The target is a reverse transcriptase zinc-binding domain-containing protein from Mycena, possibly a single domain of it: MPSSKFRKLTSSLPRKHSSLLFQLRSQHAPLAKHLFRLKKAPSPICQCCGLHEETVAHFLHFCPAHTHARRILRATNRLAAHTKHLLTDASILPDFFIFIQRSGRFHAVYGDFRELERPEEK

The starting binder is a 118-residue nanobody: EVQLVESGGGLVQPGGSLRLSCAASGYTSSIDSEGWYRQAPGKGREFVAAITSYGVTNYADSVKGRFTISRDNSKNTVYLQMNSLRAEDTAVYYCAAVDVDRRVRIYWGQGTQVTVSS

Predicted structure:
């Protein structure tokens, strides 16, 4: 069951954005290691880079195939360097989903992720 | 253009500890992440641990809780603290760096031997 903090974080997100976010936070996103564990993929190895298992951490922070999109995210939002903030901070989420869109990784499952309205800045 | 030099390998008894170092030199401002891989005789190279330039870490399941990766940005050096070493940790350990200047490149060190034997 999603927590009340998660429900508040995602209350204004489109359904596909909140669904993927939940899957990423729970380690259930459709990435190769998870799919291999479910017998739905032949290998846990990241098909984008071939270098190691495709975990959520690998996708978010280490896969060389996504480095350019990731550097743009970090250049746009300095808080995005912190793992706990990347999936839990409302101020990061608009830039995070731009990264998701640029990565292309979930397009086959979810289609395009539209840009989100940024939180109001005082 | 990036050079990586590993050090700190050696012979150690099971249950012992070693600290590996990987010093980066050359043009290092575009390094996005650094990590450690290892290769035992007759086996393929396997991931051990990695750290991003902003401090996020990742570990292979076989070393979680025993190994710790860290970075000293002022020295451009990444460390692997290896505790509770076991015979299966015996391998040549390679440092790797992912450079993202204009294209993604991966630089490798020459390797340092770690031998865990009683």
């Amino acid at each position: 069951m999603p927590s009340s903090k998660f429900r508040k974080l995602t209350s204004s997100l489109p359904r596909k954005h909140s669904s993927l976010l939940f899957q990423l936070r729970s380690q259930h996103a459709p990435l190769a290691k998870h799919l291999f564990r479910l017998k739905k993929a032949p290998s846990p190895i990241c098909q984008c880079c071939g270098l190691h298992e495709e975990t959520v951490a690998h996708f978010l922070h280490f896969c060389p195939a996504h480095t350019h999109a990731r550097r743009i995210l970090r250049a746009t939002n300095r808080l995005a360097a912190h793992t706990k903030h990347l999936l839990t901070d409302a101020s990061i989420l608009p830039d995070f989903f731009i990264f998701i869109q640029r990565s292309g990784r979930f397009h086959a499952v979810y289609g395009d992720f539209r840009e989100l309205e940024r939180p109001e800045e005082k | 253009e990036v050079q990586l030099v590993e050090s700190g390998g050696g012979l150690v008894q099971p249950g012992g500890s070693l600290r590996l170092s990987c010093a980066a030199s050359g043009y290092t401002s575009s390094i996005d992440s650094e990590g450690w891989y290892r290769q035992a005789p007759g086996k393929g190279r396997e991931f051990v641990a990695a750290i991003t330039s902003y401090g996020v870490t990742n570990y292979a399941d076989s070393v979680k809780g025993r190994f710790t990766i860290s970075r000293d940005n002022s020295k451009n050096t990444v460390y692997l603290q290896m505790n509770s070493l076991r015979a299966e940790d015996t391998a040549v350990y390679y440092c790797a760096a992912v450079d993202v200047d204009r294209r993604v490149r991966i630089y490798w060190g020459q390797g340092t031997q770690v031998t865990v034997s009683s």

Numbering runs sequentially along each chain, without an antibody scheme. All structures and binding outcomes here are computed, not measured.

The site is largely helical. The binder's CDR2 loop covers target His61 and Phe62, while CDR3 lies against target Pro64 and Thr67. Nearby, target Arg70, Arg71 and Arg74 form a positive patch. The framework reaches target His52 and Lys33. Each mutant is compared with the parent sequence, the best design so far.

## Mutant 1: S53Q

Binder Ser53, in CDR2, grazes target Arg74. Does S53Q weaken or strengthen the association with the target?

Result: Weakens it, by prediction. No reliable pose emerges, leaving the cause unclear.

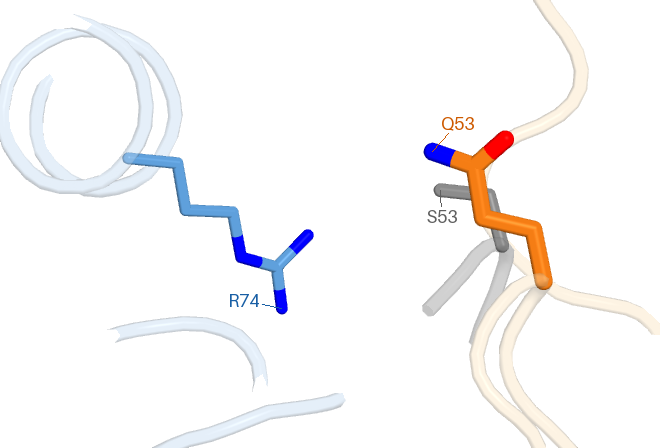
S53Q beside target Arg74, with the old side chain gray, the new one orange and the target residue blue. Throughout, dashed lines are the polar contacts of just the one model drawn; the text follows the consensus of the predictions, so the two can differ.

## Mutant 2: D32G, S33A, I51V

In CDR1, Asp32 forms a salt bridge with target Arg70. Binder Ser33 and Ile51 brush target Phe62. What's the verdict on D32G, S33A and I51V together?

Result: Unfavourable, with weaker predicted binding and an uncertain pose. Removing the acid may be costly, but its effect isn't isolated.

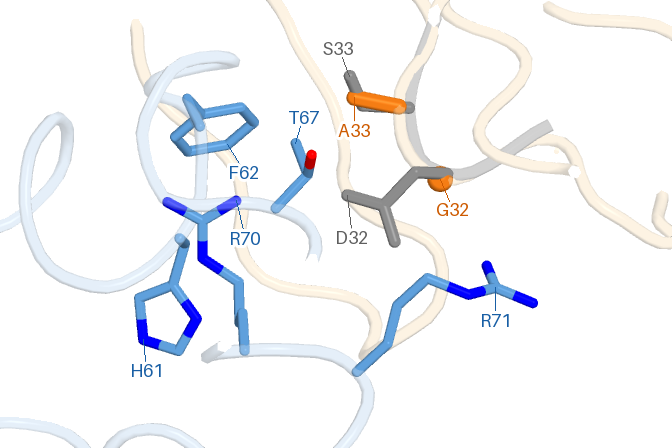
D32G and S33A laid onto the parent's pose, near target His61, Phe62 and Arg70.

## Mutant 3: S53D

Binder Ser53 still sits at the edge of target Arg74. How would S53D change the interaction?

Result: It would strengthen predicted binding, and it joins the parent sequence. Asp53 forms a salt bridge with that arginine. Since neutral glutamine fares worse, the negative charge probably matters.

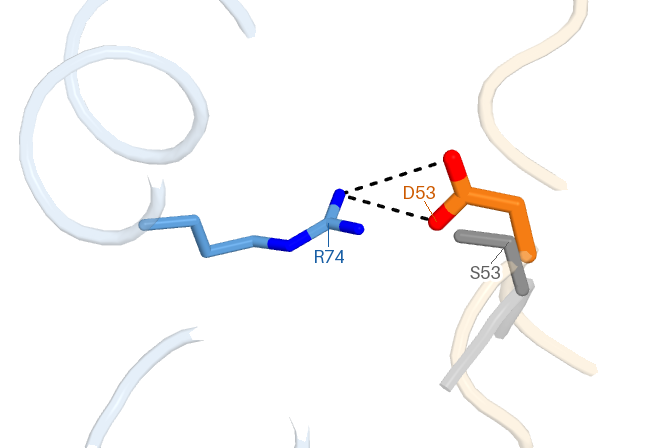
S53D beside target Arg74.

## Mutant 4: T57N

CDR2's Thr57 only skims target Phe62. What's your best estimate: does T57N strengthen, weaken or preserve binding?

Result: Weakens it greatly, by this computed estimate. The pose is unsettled, and so faint an original contact doesn't explain the loss.

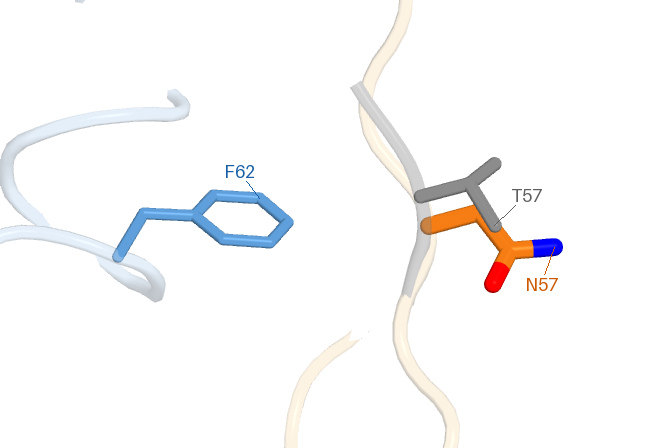
T57N beside target Phe62.

## Mutant 5: D32E, I51F, Y54Q

Binder Asp32 now pairs with target Arg70 and Arg71, and binder Ile51 grazes target Phe62. CDR2's Tyr54 hydrogen-bonds to target His61 and rests against Arg74. Do D32E, I51F and Y54Q weaken or strengthen the association?

Result: They weaken it sharply in the model, leaving no dependable pose. Losing the tyrosine ring or crowding position 51 could contribute.

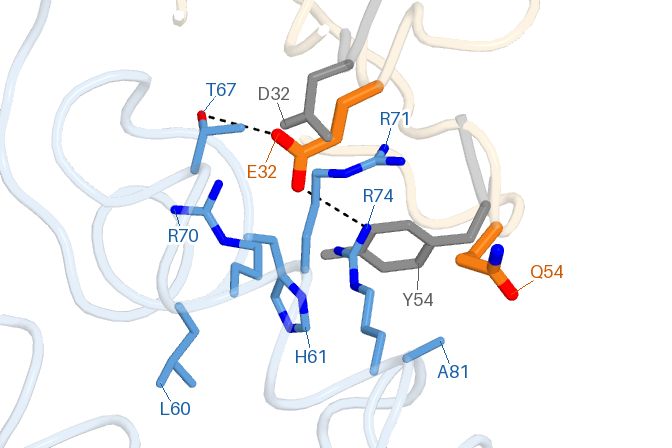
D32E and Y54Q near target His61, Arg70, Arg71 and Arg74.

## Mutant 6: T57W

Return to binder Thr57, on the fringe of target Phe62. What's the verdict on T57W?

Result: Neutral. Predicted binding is about unchanged, and the parent sequence stays. Tryptophan makes the same faint contact, so bulk seems an unlikely explanation for asparagine's poor showing.

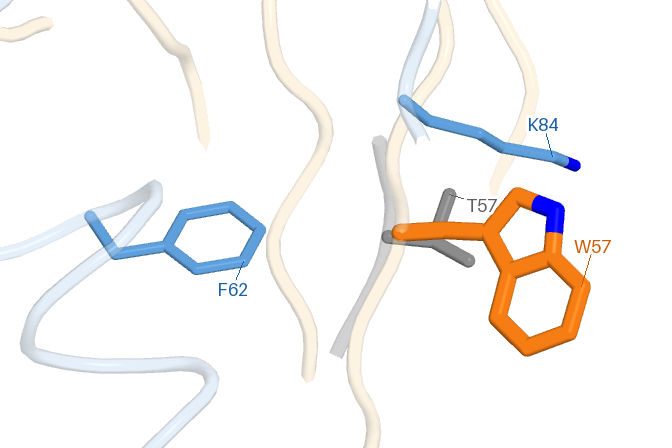
T57W near target Phe62 and Lys84.

## Mutant 7: V56Q

CDR2's Val56 nestles against target His61, Phe62 and Lys84. How would V56Q change the interaction?

Result: It would greatly weaken modelled binding. The pose is uncertain, but a longer, polar side chain probably fits these rings less well than compact valine.

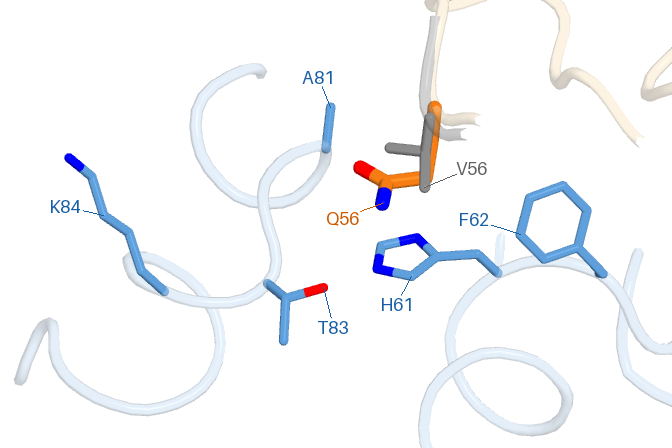
V56Q near target His61, Phe62 and Lys84.

## Mutant 8: V100A

In CDR3, Val100 lies against target Thr67 and Arg71. Would you estimate that V100A strengthens, weakens or preserves binding?

Result: Strengthens, by this prediction, and the substitution is kept. Alanine retains both contacts, perhaps with less crowding.

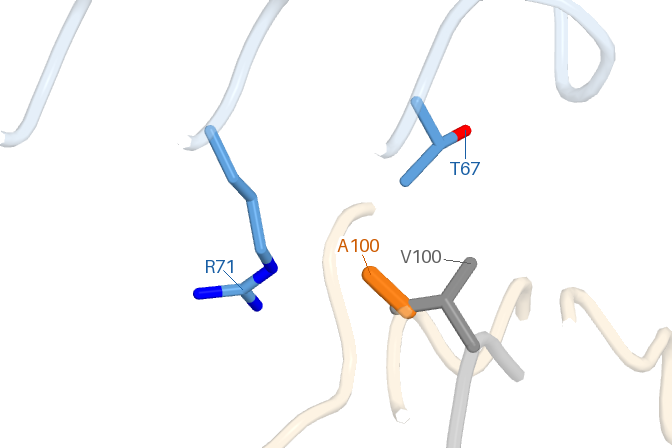
V100A beside target Thr67 and Arg71.

## Mutant 9: D53T, Y54K, V56L

Binder Asp53 pairs with target Arg74, while binder Tyr54 and Val56 together cover target His61 and Phe62. Do D53T, Y54K and V56L weaken or strengthen the association?

Result: They weaken it severely, by prediction, with no trustworthy pose. Removing an acid and adding lysine near arginines plausibly causes repulsion, though leucine may also fit poorly.

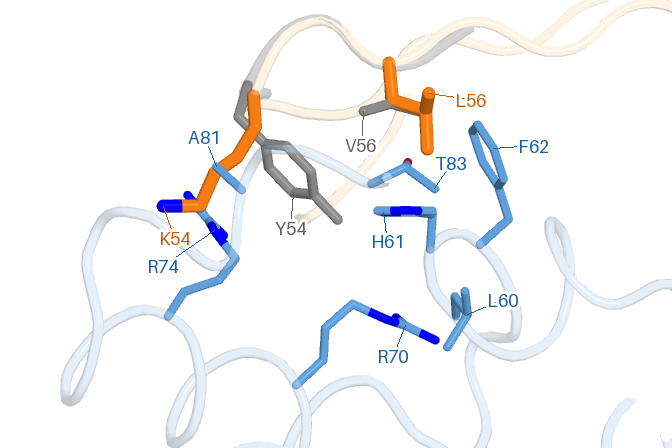
Y54K and V56L laid onto the parent's pose, near target His61, Phe62 and Arg74.

## Mutant 10: S29K, S33A, A100V

CDR1's Ser29 and Ser33 brush target Arg71 and Phe62 respectively, and binder Ala100 meets target Thr67 and Arg71. What's the verdict on S29K, S33A and A100V?

Result: Very unfavourable, with much weaker predicted binding and an unresolved pose. Valine reverses an earlier gain and lysine may repel the arginine, but their shares are unknown.

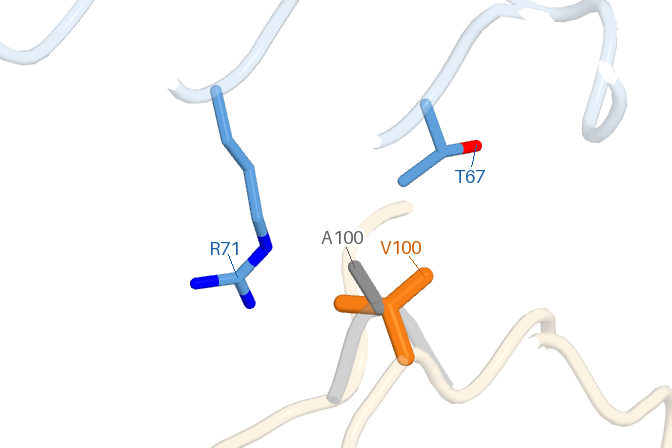
A100V beside target Thr67 and Arg71.

## Mutant 11: T52H, D53Y, Y54K

CDR2's Thr52 rests on target His61 and Phe62. Binder Asp53 and Tyr54 bond to target Arg74 and His61 respectively. How would T52H, D53Y and Y54K change the interaction?

Result: They would weaken predicted binding greatly. No pose is convincing; added bulk and a more positive loop are both plausible causes.

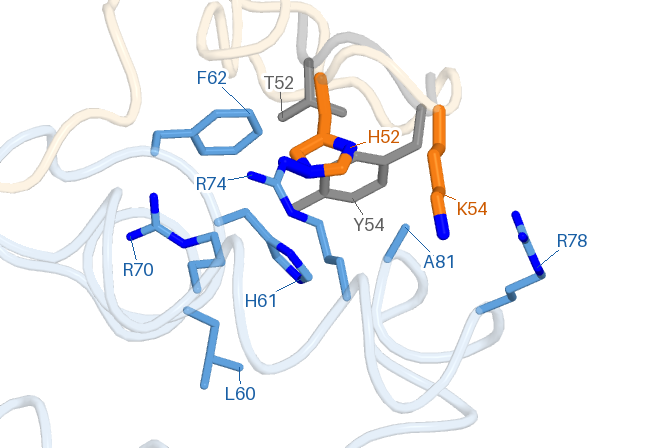
Y54K and T52H near target His61, Phe62 and Arg74.

## Mutant 12: Y54F

Binder Tyr54 hydrogen-bonds to target His61 and leans on Arg74. By your estimate, does Y54F strengthen, weaken or preserve binding?

Result: Weakens it greatly, as computed, leaving the pose in doubt. Phenylalanine lacks only the hydroxyl, suggesting that the hydrogen bond is important.

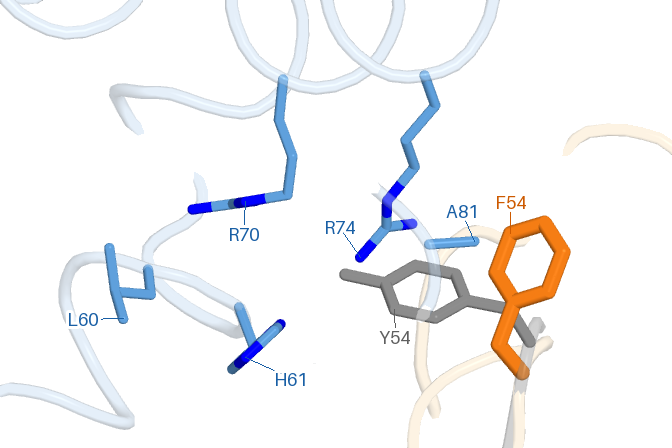
Y54F near target Leu60, His61 and Arg74.

## Mutant 13: N58E

CDR2's Asn58 sits against target Phe62. Does N58E weaken or strengthen the association?

Result: Strengthens it in the model, and the parent sequence takes it up. Glutamate keeps that contact, adds target Ala57 and hydrogen-bonds to target Thr55, probably thanks to its longer reach.

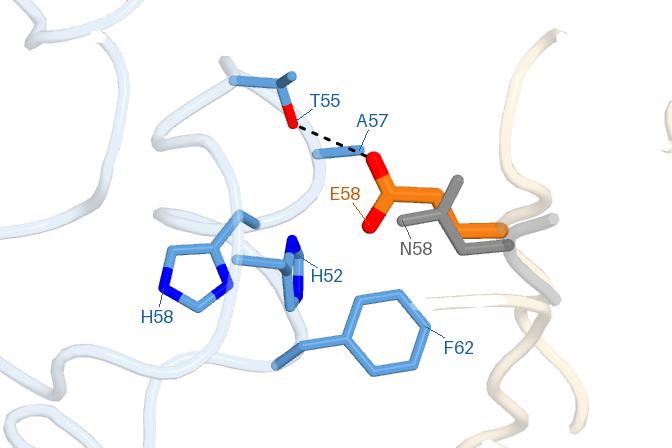
N58E near target His52, Thr55, Ala57 and Phe62.

## Mutant 14: S30I

CDR1's Ser30 lightly touches target Arg71. What's the verdict on S30I?

Result: Unfavourable, with weaker predicted binding. A backbone hydrogen bond to that arginine appears, so the contacts don't explain the decline.

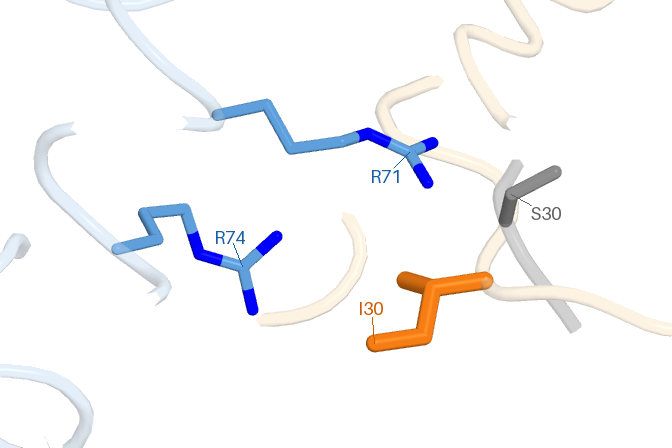
S30I near target Arg71 and Arg74, with the old binder laid onto the new pose.

## Mutant 15: V104P

CDR3's Val104 lies across target Pro64, Thr67 and His68. How would V104P change the interaction?

Result: It likely wouldn't change predicted binding, and valine stays. Proline makes no lasting contact, and binder Asp32 loses its salt bridge to target Arg71. Why this costs so little is unclear.

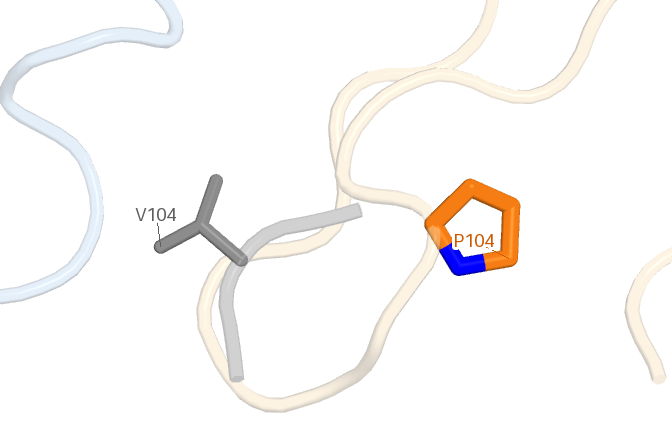
V104P, with the old binder laid onto the new pose and no target residue near enough to draw.

## Mutant 16: A100Q

Binder Ala100 touches target Thr67 and Arg71. What's your best estimate: does A100Q strengthen, weaken or preserve binding?

Result: Roughly preserves it, by this prediction, and alanine stays. Glutamine only grazes the target. Binder Asp99 and Arg102 gain hydrogen bonds to target Thr67 and His68 respectively, while binder Asp32 loses its bridge to target Arg71 and some packing disappears. These changes may cancel.

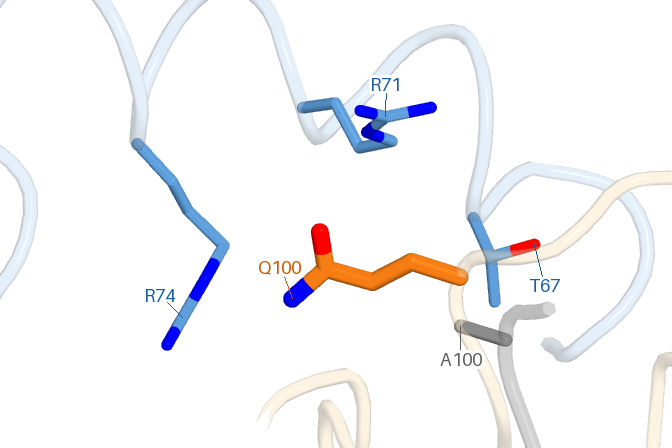
A100Q near target Thr67, Arg71 and Arg74.

## Mutant 17: S29F, T52A, D99T

Binder Thr52 contacts target His61 and Phe62, whereas CDR1's Ser29 and CDR3's Asp99 have no consistent target partner. Do S29F, T52A and D99T weaken or strengthen the association?

Result: They strengthen it, by prediction, and all are kept. Binder Ala52 retains only target Phe62, positions 29 and 99 remain unengaged, and binder Ala100 gains a backbone hydrogen bond to target Arg71. The loops may settle differently, but no single substitution can take credit.

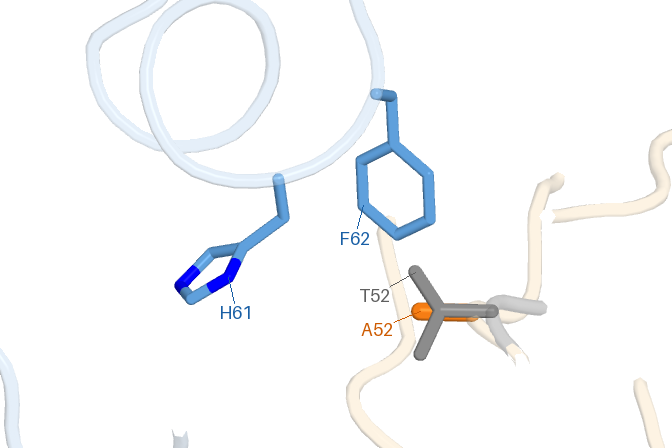
T52A beside target His61 and Phe62.

## What the target wants

Mutant 17 is the best design, with far better predicted binding than the start. It carries S29F, T52A, S53D, N58E, D99T and V100A: EVQLVESGGGLVQPGGSLRLSCAASGYTFSIDSEGWYRQAPGKGREFVAAIADYGVTEYADSVKGRFTISRDNSKNTVYLQMNSLRAEDTAVYYCAAVTADRRVRIYWGQGTQVTVSS

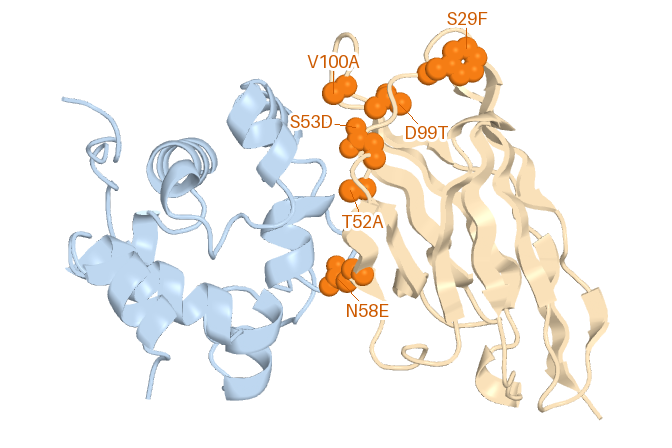
The final complex, target pale blue and binder pale orange, with side chains that differ from the start as orange spheres.

The predictions favour a CDR2 fitted around target His61 and Phe62: tyrosine with its hydroxyl at binder position 54, and compact, nonpolar valine at 56. They also favour well-placed acids. Binder Asp53 and Asp32 pair with target Arg74 and Arg71 respectively, and binder Glu58 hydrogen-bonds to target His52 and Thr55. Framework Phe47 and Asp61 keep their contacts with target His52 and Lys33, though neither is tested.

At binder position 100, alanine is preferred to valine, with glutamine about as good as alanine. Alanine at 52 is supported only alongside S29F and D99T.

The predictions disfavour glutamine at binder positions 53 and 56, phenylalanine at 54, asparagine at 57 and isoleucine at 30. They also suggest avoiding lysines near the target's arginines, although that evidence comes only from combined substitutions.